# Reading a nanobody's interface with Endonuclease I

The starting design is a nanobody that meets its target, Endonuclease I from Hyphomicrobiales, with all three CDR loops.

Target: MLSTWSRIQESLFRRAAHPGSYNEAKRLLYNQLDDSASLYCGCTLDLRARTFDATDCGYVPRNDNDRAKRVEVEHVVPAFWLDKFHTGPTCWIKADACGSARECCLANDARFRDAHNDLVNLYPAIGELNGDRSNLPYGQIDGEARVYGQCDFEIDANLDLAEPRDDVRGDIARVYFYMSAAYGLTFPADLKAMLDEWNASDPVSPSEVTRNDNIRAVQGHANDLVSK

Starting nanobody: QVQLQESGGGLVQTGGSLRLSCKASGRTIDIFRMAWSRQAPGKQREFVASISRSDGRTYYSGSVKGRFTVSRDNAKETVYLQMNDLKPEDSAVYYCAARNIFRIKATADEYDYWGRGTQVTVSS

Modelled complex:
């Protein structure tokens, strides 16, 4: 006969298959994961303290702004694209009962909510770069203009592209493929082709495996492309 | 597949104003960078203005900067070109163009979809 405590533990595990809210997903990221470097600049990160060291990565803010001084949570597949790349009915509709289009998706669409809060898609980033990336597609940008000091992250507003550093391109590609399979997303052909190239040229790293194992421990599932 | 339809062209005197509209159908413009180009008889088509998809930044050719304003209204699936202080050299067929931002290998001046154009004629 199972104890009352054992039944409570089983019920809690079954219910915690996804973080229950975005605030809970962020809390789990900051308190339970151990990412040691910020996504776009690779700055040494203290995830528990939500701080980073700009000197070891050479990051210099483009502007004097408060977002340049803090860590934020980046959606690698942006929230807008979680609806836009899905072939089902859109939830991205502003309404008085729920607020912005994003808030309405979170309120009314369980698939969107699960995708939005999935830790596989959430990375710590410097706030300025999170904001400047916005929901731009990733791409490759020819040229040498770095506007964040030595940080190897480029934005081209004329192309509407963001170019991440080489070291995270495979990580990003594997996140996209996971999100496609898990949540029924269909990416445009040029994007998919580039992500295939990134996956092939930047193989799974030890830090990526460690992150994936920590995610599995916390939310009960993770990215199976990483353990291969 | 997006279809683009320009309107608002016509005759106007030097110093006058016109507002061009470009209505999109078939797909929403919220994934497109939008642009205006123009072509006068016997001349190559030239860039006039563009507006980025993501942050609404605008770009203008030197010949129209300060006189023309491009804008977009994604809810109406429409892009506008407000043309002020028109000059005879602004006479041309004006074309609306769109590039899918997920054509990530495209150059800044490549566009995939073009309207049929609208004539603007500025009399002296």
């Amino acid at each position: 006969m199972l104890s009352t405590w054992s039944r409570i533990q089983e019920s809690l595990f079954r219910r915690a298959a996804h973080p229950g809210s975005y605030n809970e997903a962020k809390r789990l990221l900051y308190n339970q994961l151990d990412d040691s470097a910020s996504l776009y600049c690779g700055c040494t990160l203290d995830l528990r303290a939500r701080t980073f060291d700009a000197t070891d990565c050479g990051y210099v803010p483009r502007n004097d702004n408060d977002r340049a001084k803090r860590v934020e949570v980046e959606h690698v597949v942006p929230a807008f694209w979680l609806d836009k790349f899905h072939t089902g009915p859109t939830c991205w509709i502003k309404a008085d009962a729920c607020g912005s289009a994003r808030e309405c998706c979170l309120a009314n669409d369980a698939r969107f909510r699960d995708a939005h809060n999935d830790l596989v898609n959430l990375y710590p980033a410097i706030g300025e770069l999170n904001g400047d990336r916005s929901n731009l597609p990733y791409g490759q940008i020819d040229g040498e203009a770095r506007v964040y000091g030595q940080c190897d992250f480029e934005i081209d507003a004329n192309l509407d592209l963001a170019e991440p550093r080489d070291d995270v391109r495979g990580d990003i590609a594997r996140v996209y493929f996971y999100m496609s399979a898990a949540y029924g997303l269909t990416f445009p052909a040029d994007l998919k082709a580039m992500l295939d190239e990134w996956n092939a040229s930047d193989p799974v790293s030890p830090s990526e495996v460690t992150r994936n194992d920590n995610i599995r421990a916390v939310q009960g599932h993770a990215n199976d492309l990483v353990s291969k | 597949q997006v279809q683009l339809q320009e309107s608002g062209g016509g005759l106007v005197q030097t110093g006058g104003s016109l507002r061009l509209s470009c209505k999109a159908s078939g797909r929403t413009i919220d994934i497109f960078r939008m642009a205006w180009s123009r072509q006068a008889p016997g001349k190559q088509r030239e860039f006039v203005a563009s507006i980025s998809r993501s942050d609404g930044r605008t770009y203008y050719s030197g010949s129209v900067k300060g006189r023309f304003t491009v804008s977009r209204d994604n809810a109406k699936e429409t892009v506008y070109l407000q043309m002020n202080d028109l000059k005879p050299e602004d006479s041309a067929v004006y074309y609306c163009a769109a590039r899918n931002i997920f054509r990530i290998k495209a150059t800044a001046d490549e566009y995939d979809y073009w309207g049929r154009g609208t004539q603007v004629t500025v009399s002296s």

Residues are numbered sequentially along each chain, not by an antibody scheme. CDR1 lies against the target's helical Phe80, Trp81 and Lys84. All three loops reach the target's Ala157–Asp160 stretch, and CDR3 also covers a largely hydrophobic patch around Pro137. All structures and binding effects here are model predictions, and experiments might disagree.

## Contacts across the loops

Round 1. Does p.Asp30Asn in CDR1 bind better or worse than the starting design?

Result: Worse; predicted binding drops. The binder's Asp30 forms a salt bridge with target Lys84 and rests on Phe80. Neutral Asn loses the bridge and only grazes Phe80, while several binder contacts with Trp81 disappear. The charge probably helps anchor this edge.

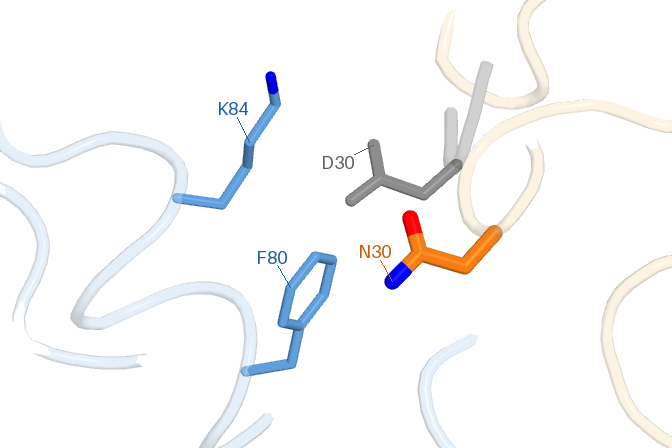
The p.Asp30Asn swap beside target Phe80 and Lys84, with the old side chain gray, the new one orange and target residues blue. Here and below, any dashes link polar atoms that lie close in one sampled model; the description keeps to bonds found in a majority of the models.

Round 2. Are p.Arg33Gly, p.Tyr59Phe, p.Phe102Ser and p.Ala108Leu together bad news for binding?

Result: Yes, predicted binding suffers badly. No reliable pose emerges. The swaps remove Arg33's salt bridge to target Asp160 and Phe102's ring from the hydrophobic patch, and alter two residues near target Asn158. No single swap can be blamed.

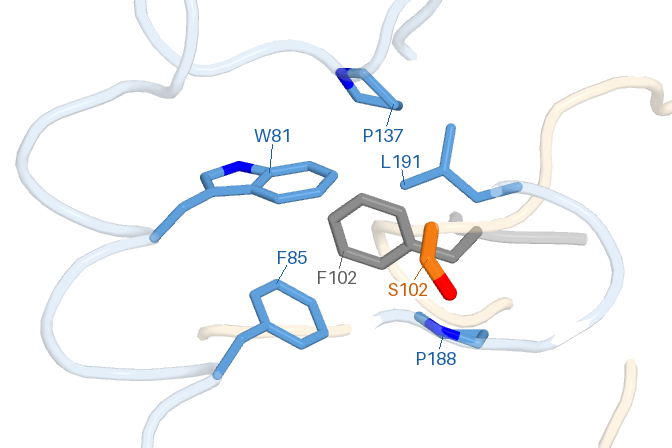
The p.Phe102Ser swap among target Trp81, Phe85, Pro137, Pro188 and Leu191.

Round 3. Does p.Ile101Leu in CDR3 make a better binder than the best design so far?

Result: No, it is predicted to be poorer. Leu keeps Ile's contacts with target Trp81 and Asp160 but loses Pro137, and CDR2 loses hydrogen bonds to Asp160. The two side chains are the same size, so branching probably matters.

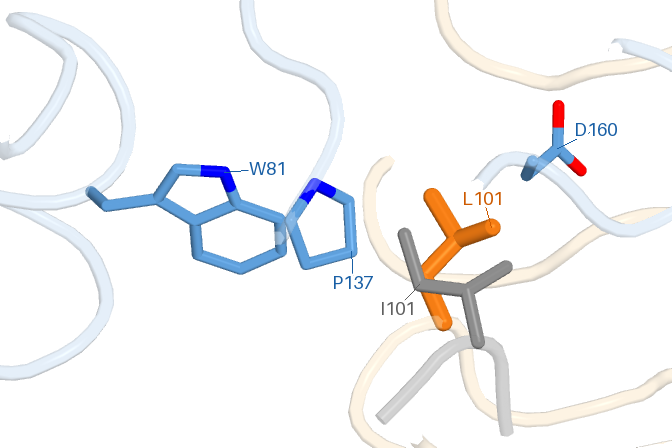
The p.Ile101Leu swap with target Trp81, Pro137 and Asp160.

Round 4. Does p.Tyr59Met in CDR2 compromise recognition?

Result: No, predicted recognition is about the same. Met lies against target Asn158 as Tyr does, suggesting the ring is dispensable, and gains elsewhere accompany losses. The starting design remains the best design so far.

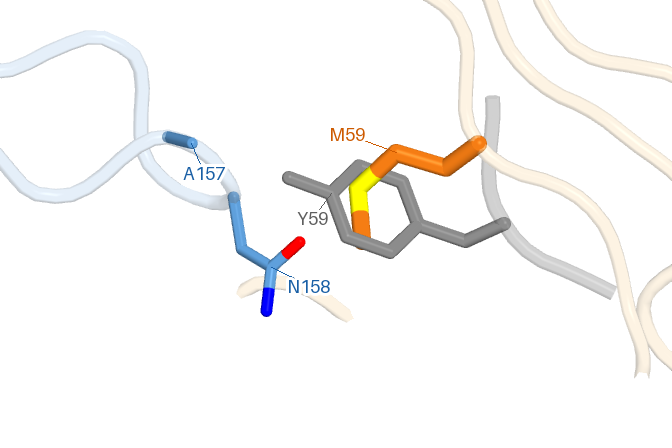
The p.Tyr59Met swap near target Ala157 and Asn158.

Round 5. Do p.Arg33Asn, p.Ser54Lys, p.Ile101Trp and p.Thr107Leu together strengthen or weaken binding?

Result: They weaken predicted binding. Asn33 loses Arg's hold on target Ala157, Asn158 and Asp160, and Lys54 loses Ser's hydrogen bonds to Asp160. Trp101 reaches target Phe85 and Pro188, while Leu107 makes no lasting contact. The polar losses may outweigh the new packing.

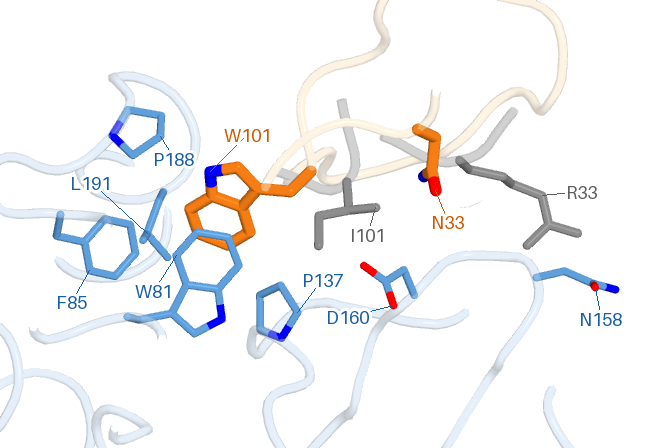
The p.Ile101Trp and p.Arg33Asn swaps, with target residues including Trp81, Phe85, Asn158 and Asp160.

## CDR3 and the surface around Met194

Round 6. Is p.Ile104Thr bad news for binding?

Result: Yes, predicted binding suffers. The binder's Ile104 nestles against target Pro137, Leu161, Asp190 and Met194. With Thr the pose is uncertain; a smaller, polar side chain may suit this mostly greasy site poorly.

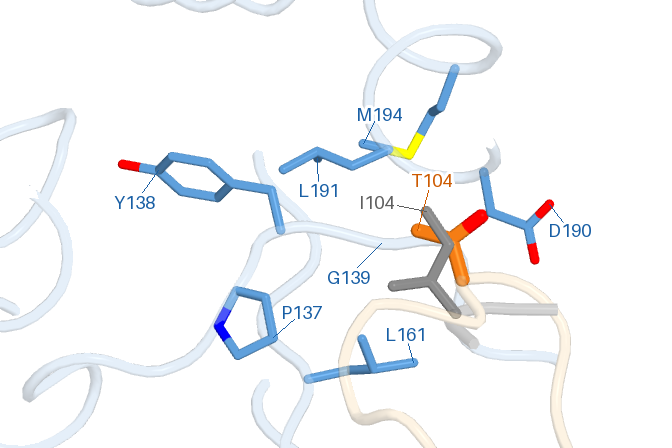
The p.Ile104Thr swap near target Pro137, Leu161, Asp190 and Met194.

Round 7. Does p.Ile104Met give a better binder than the best design so far?

Result: No, a far poorer one is predicted. Again the pose is unresolved. Met is hydrophobic but unbranched and flexible, so the site may select for shape too.

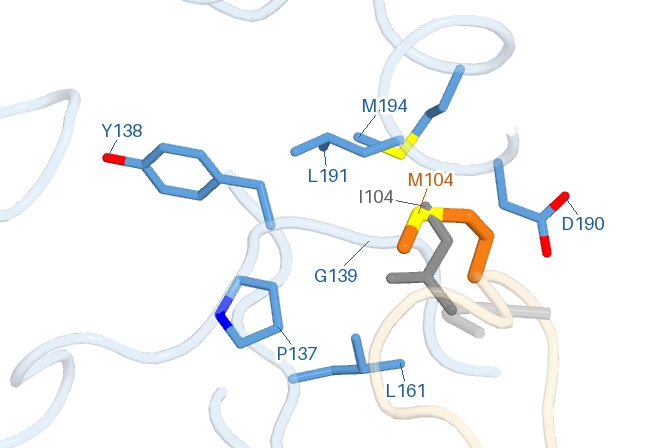
The p.Ile104Met swap near target Pro137, Leu161, Asp190 and Met194.

Round 8. Do p.Ser52Arg, p.Ile104Leu, p.Lys105Ala and p.Ala108Glu together compromise recognition?

Result: No, predicted recognition improves, and all four swaps carry forward. In CDR2, Ser52 only brushes the target, whereas Arg lies against Leu136 and forms a salt bridge with Asp160. Leu104 keeps target Asp190 and Met194 but gives up Pro137 and Leu161. Positions 105 and 108 make little contact before or after, and the binder's Arg33 lets go of Asn158. This round cannot apportion the credit.

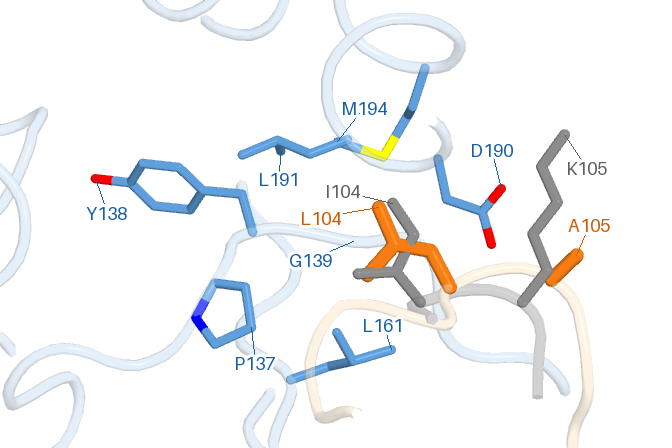
The p.Ile104Leu and p.Lys105Ala swaps near target Leu161, Asp190, Leu191 and Met194.

## CDR2 and the surface around Asn135

Round 9. Does the reversal p.Arg52Ser bind better or worse than the best design so far?

Result: Far worse; predicted binding drops sharply. No dependable pose remains. Ser has neither the charge to pair with target Asp160 nor Arg's reach across Leu136. This single swap suggests that the design now relies on Arg52.

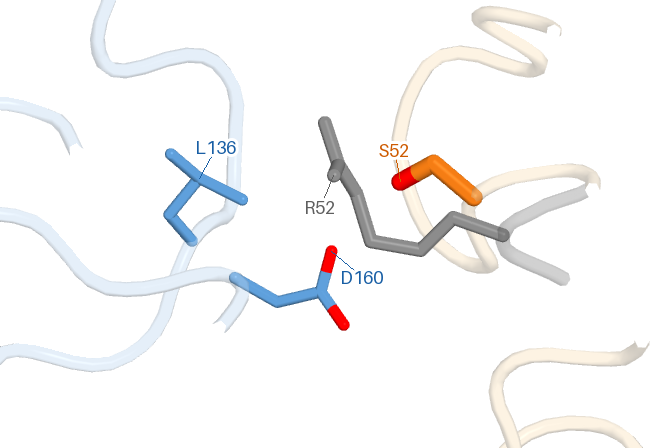
The p.Arg52Ser variant laid onto the earlier design's pose, with target Leu136 and Asp160.

Round 10. Is p.Asp55His bad news for binding?

Result: Yes, predicted binding suffers greatly. The binder's Asp55 hydrogen-bonds to target Ser134, and with His the binder cannot be placed reliably. The bulkier, mostly neutral ring may disrupt that bond or the CDR2 turn.

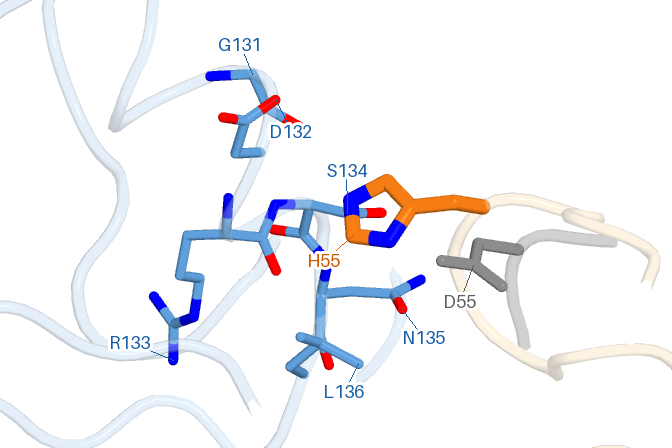
The p.Asp55His variant laid onto the earlier design's pose, beside the target's Gly131–Leu136 stretch.

Round 11. Does p.Arg53Leu make a better binder?

Result: Yes, it is predicted to be better and becomes the best design so far. Arg53 by now has no lasting target contact, and neither does Leu. The binder's Glu108 gains a hydrogen bond to target Asn158, but local contacts do not explain the improvement.

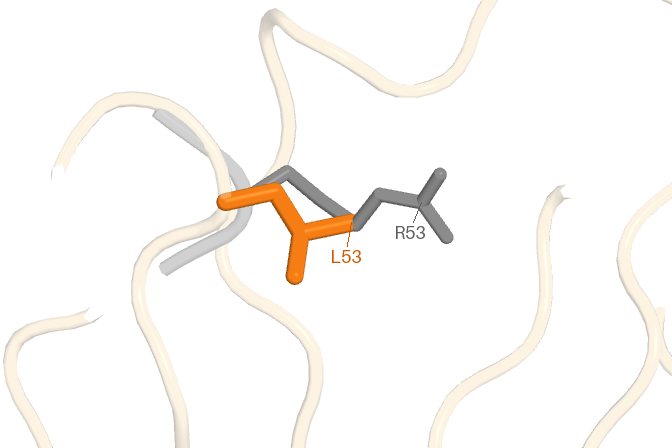
The p.Arg53Leu swap, with no target residue close enough to draw.

Round 12. Do p.Asp30Glu, p.Ser54Asp, p.Gly56Asp and p.Asp112His together compromise recognition?

Result: Yes, predicted recognition is compromised. Glu30 preserves the bridge to target Lys84. Asp54 keeps a hydrogen bond to target Asn135 but loses Ser's backbone bond there and its contact with Trp81. Positions 56 and 112 stay off the target. Arg52's bridge to Asp160 and Glu108's bond to Asn158 also vanish, though no one swap is clearly responsible.

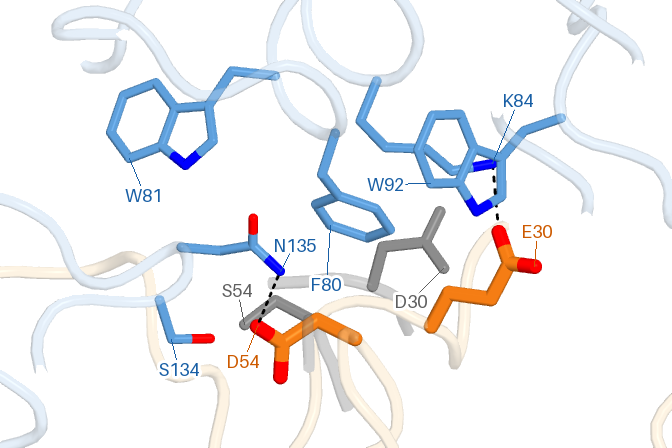
The p.Ser54Asp and p.Asp30Glu swaps, with target residues including Phe80, Trp81, Lys84 and Asn135.

Round 13. Does p.Ser54Leu alone strengthen or weaken binding?

Result: It greatly weakens predicted binding. Leu still touches target Phe80 and Trp81, but Ser's hydrogen bonds to Asn135 are gone. Despite its aromatic neighbors, this position seems to need a small polar side chain.

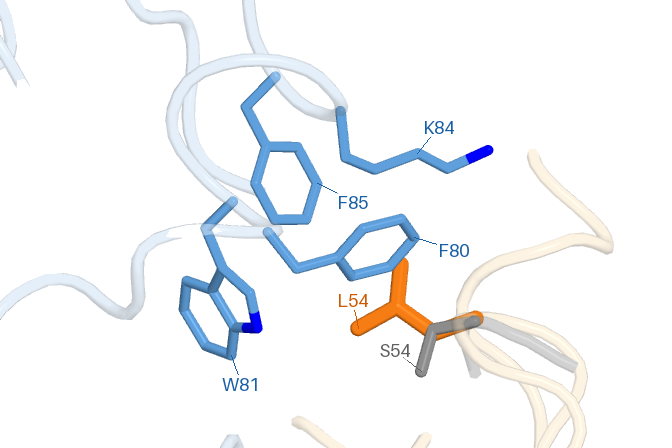
The p.Ser54Leu swap near target Phe80, Trp81, Lys84 and Phe85, with the old binder laid onto the new pose.

## CDR3 beside Trp81 and Phe85

Round 14. Is p.Phe102Leu bad news for binding?

Result: No, predicted binding rises, and the swap is kept. Leu retains Phe's contacts with target Trp81, Phe85, Pro137 and Pro188, losing Leu191. A smaller hydrophobe may fit more comfortably, though the contacts alone do not show why.

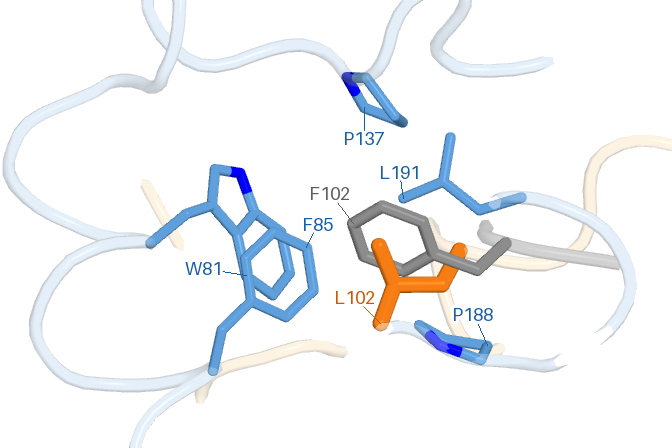
The p.Phe102Leu swap among target Trp81, Phe85, Pro137, Pro188 and Leu191.

## What this target wants

The best design overall carries p.Ser52Arg, p.Arg53Leu, p.Phe102Leu, p.Ile104Leu, p.Lys105Ala and p.Ala108Glu. It is predicted to bind far better than the start, with a confidently modelled interface.

Final nanobody: QVQLQESGGGLVQTGGSLRLSCKASGRTIDIFRMAWSRQAPGKQREFVASIRLSDGRTYYSGSVKGRFTVSRDNAKETVYLQMNDLKPEDSAVYYCAARNILRLAATEDEYDYWGRGTQVTVSS

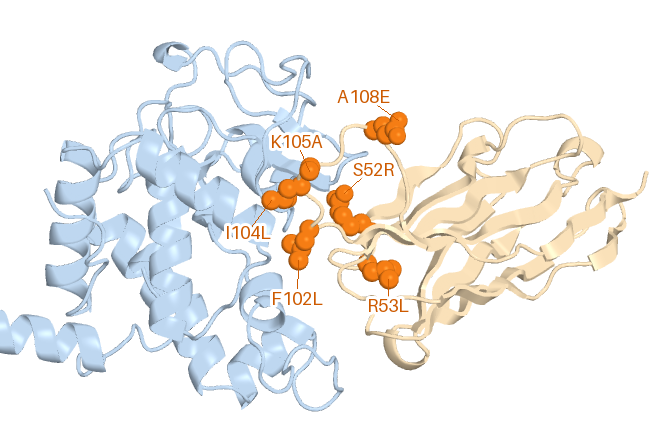
The final complex, with the target pale blue, the binder pale orange and side chains that differ from the start as orange spheres.

The predictions favor positive charge around target Asp160, supplied by the binder's Arg52 alongside Arg33 and Arg99, and an acidic residue at binder position 30 facing Lys84. In CDR2 they favor small polar side chains, Ser54 and Asp55, bonding to target Asn135 and Ser134. Leu is preferred to Arg at position 53, for unclear reasons.

In CDR3 they favor branched hydrophobes: Ile101 against target Trp81, Leu102 against Trp81, Phe85 and the nearby prolines, and Leu104 against Leu191 and Met194. They argue against neutralizing the binder's Asp30, shortening Arg52, adding bulk at 54 or 55, using Leu at 101, or placing Thr or Met at 104.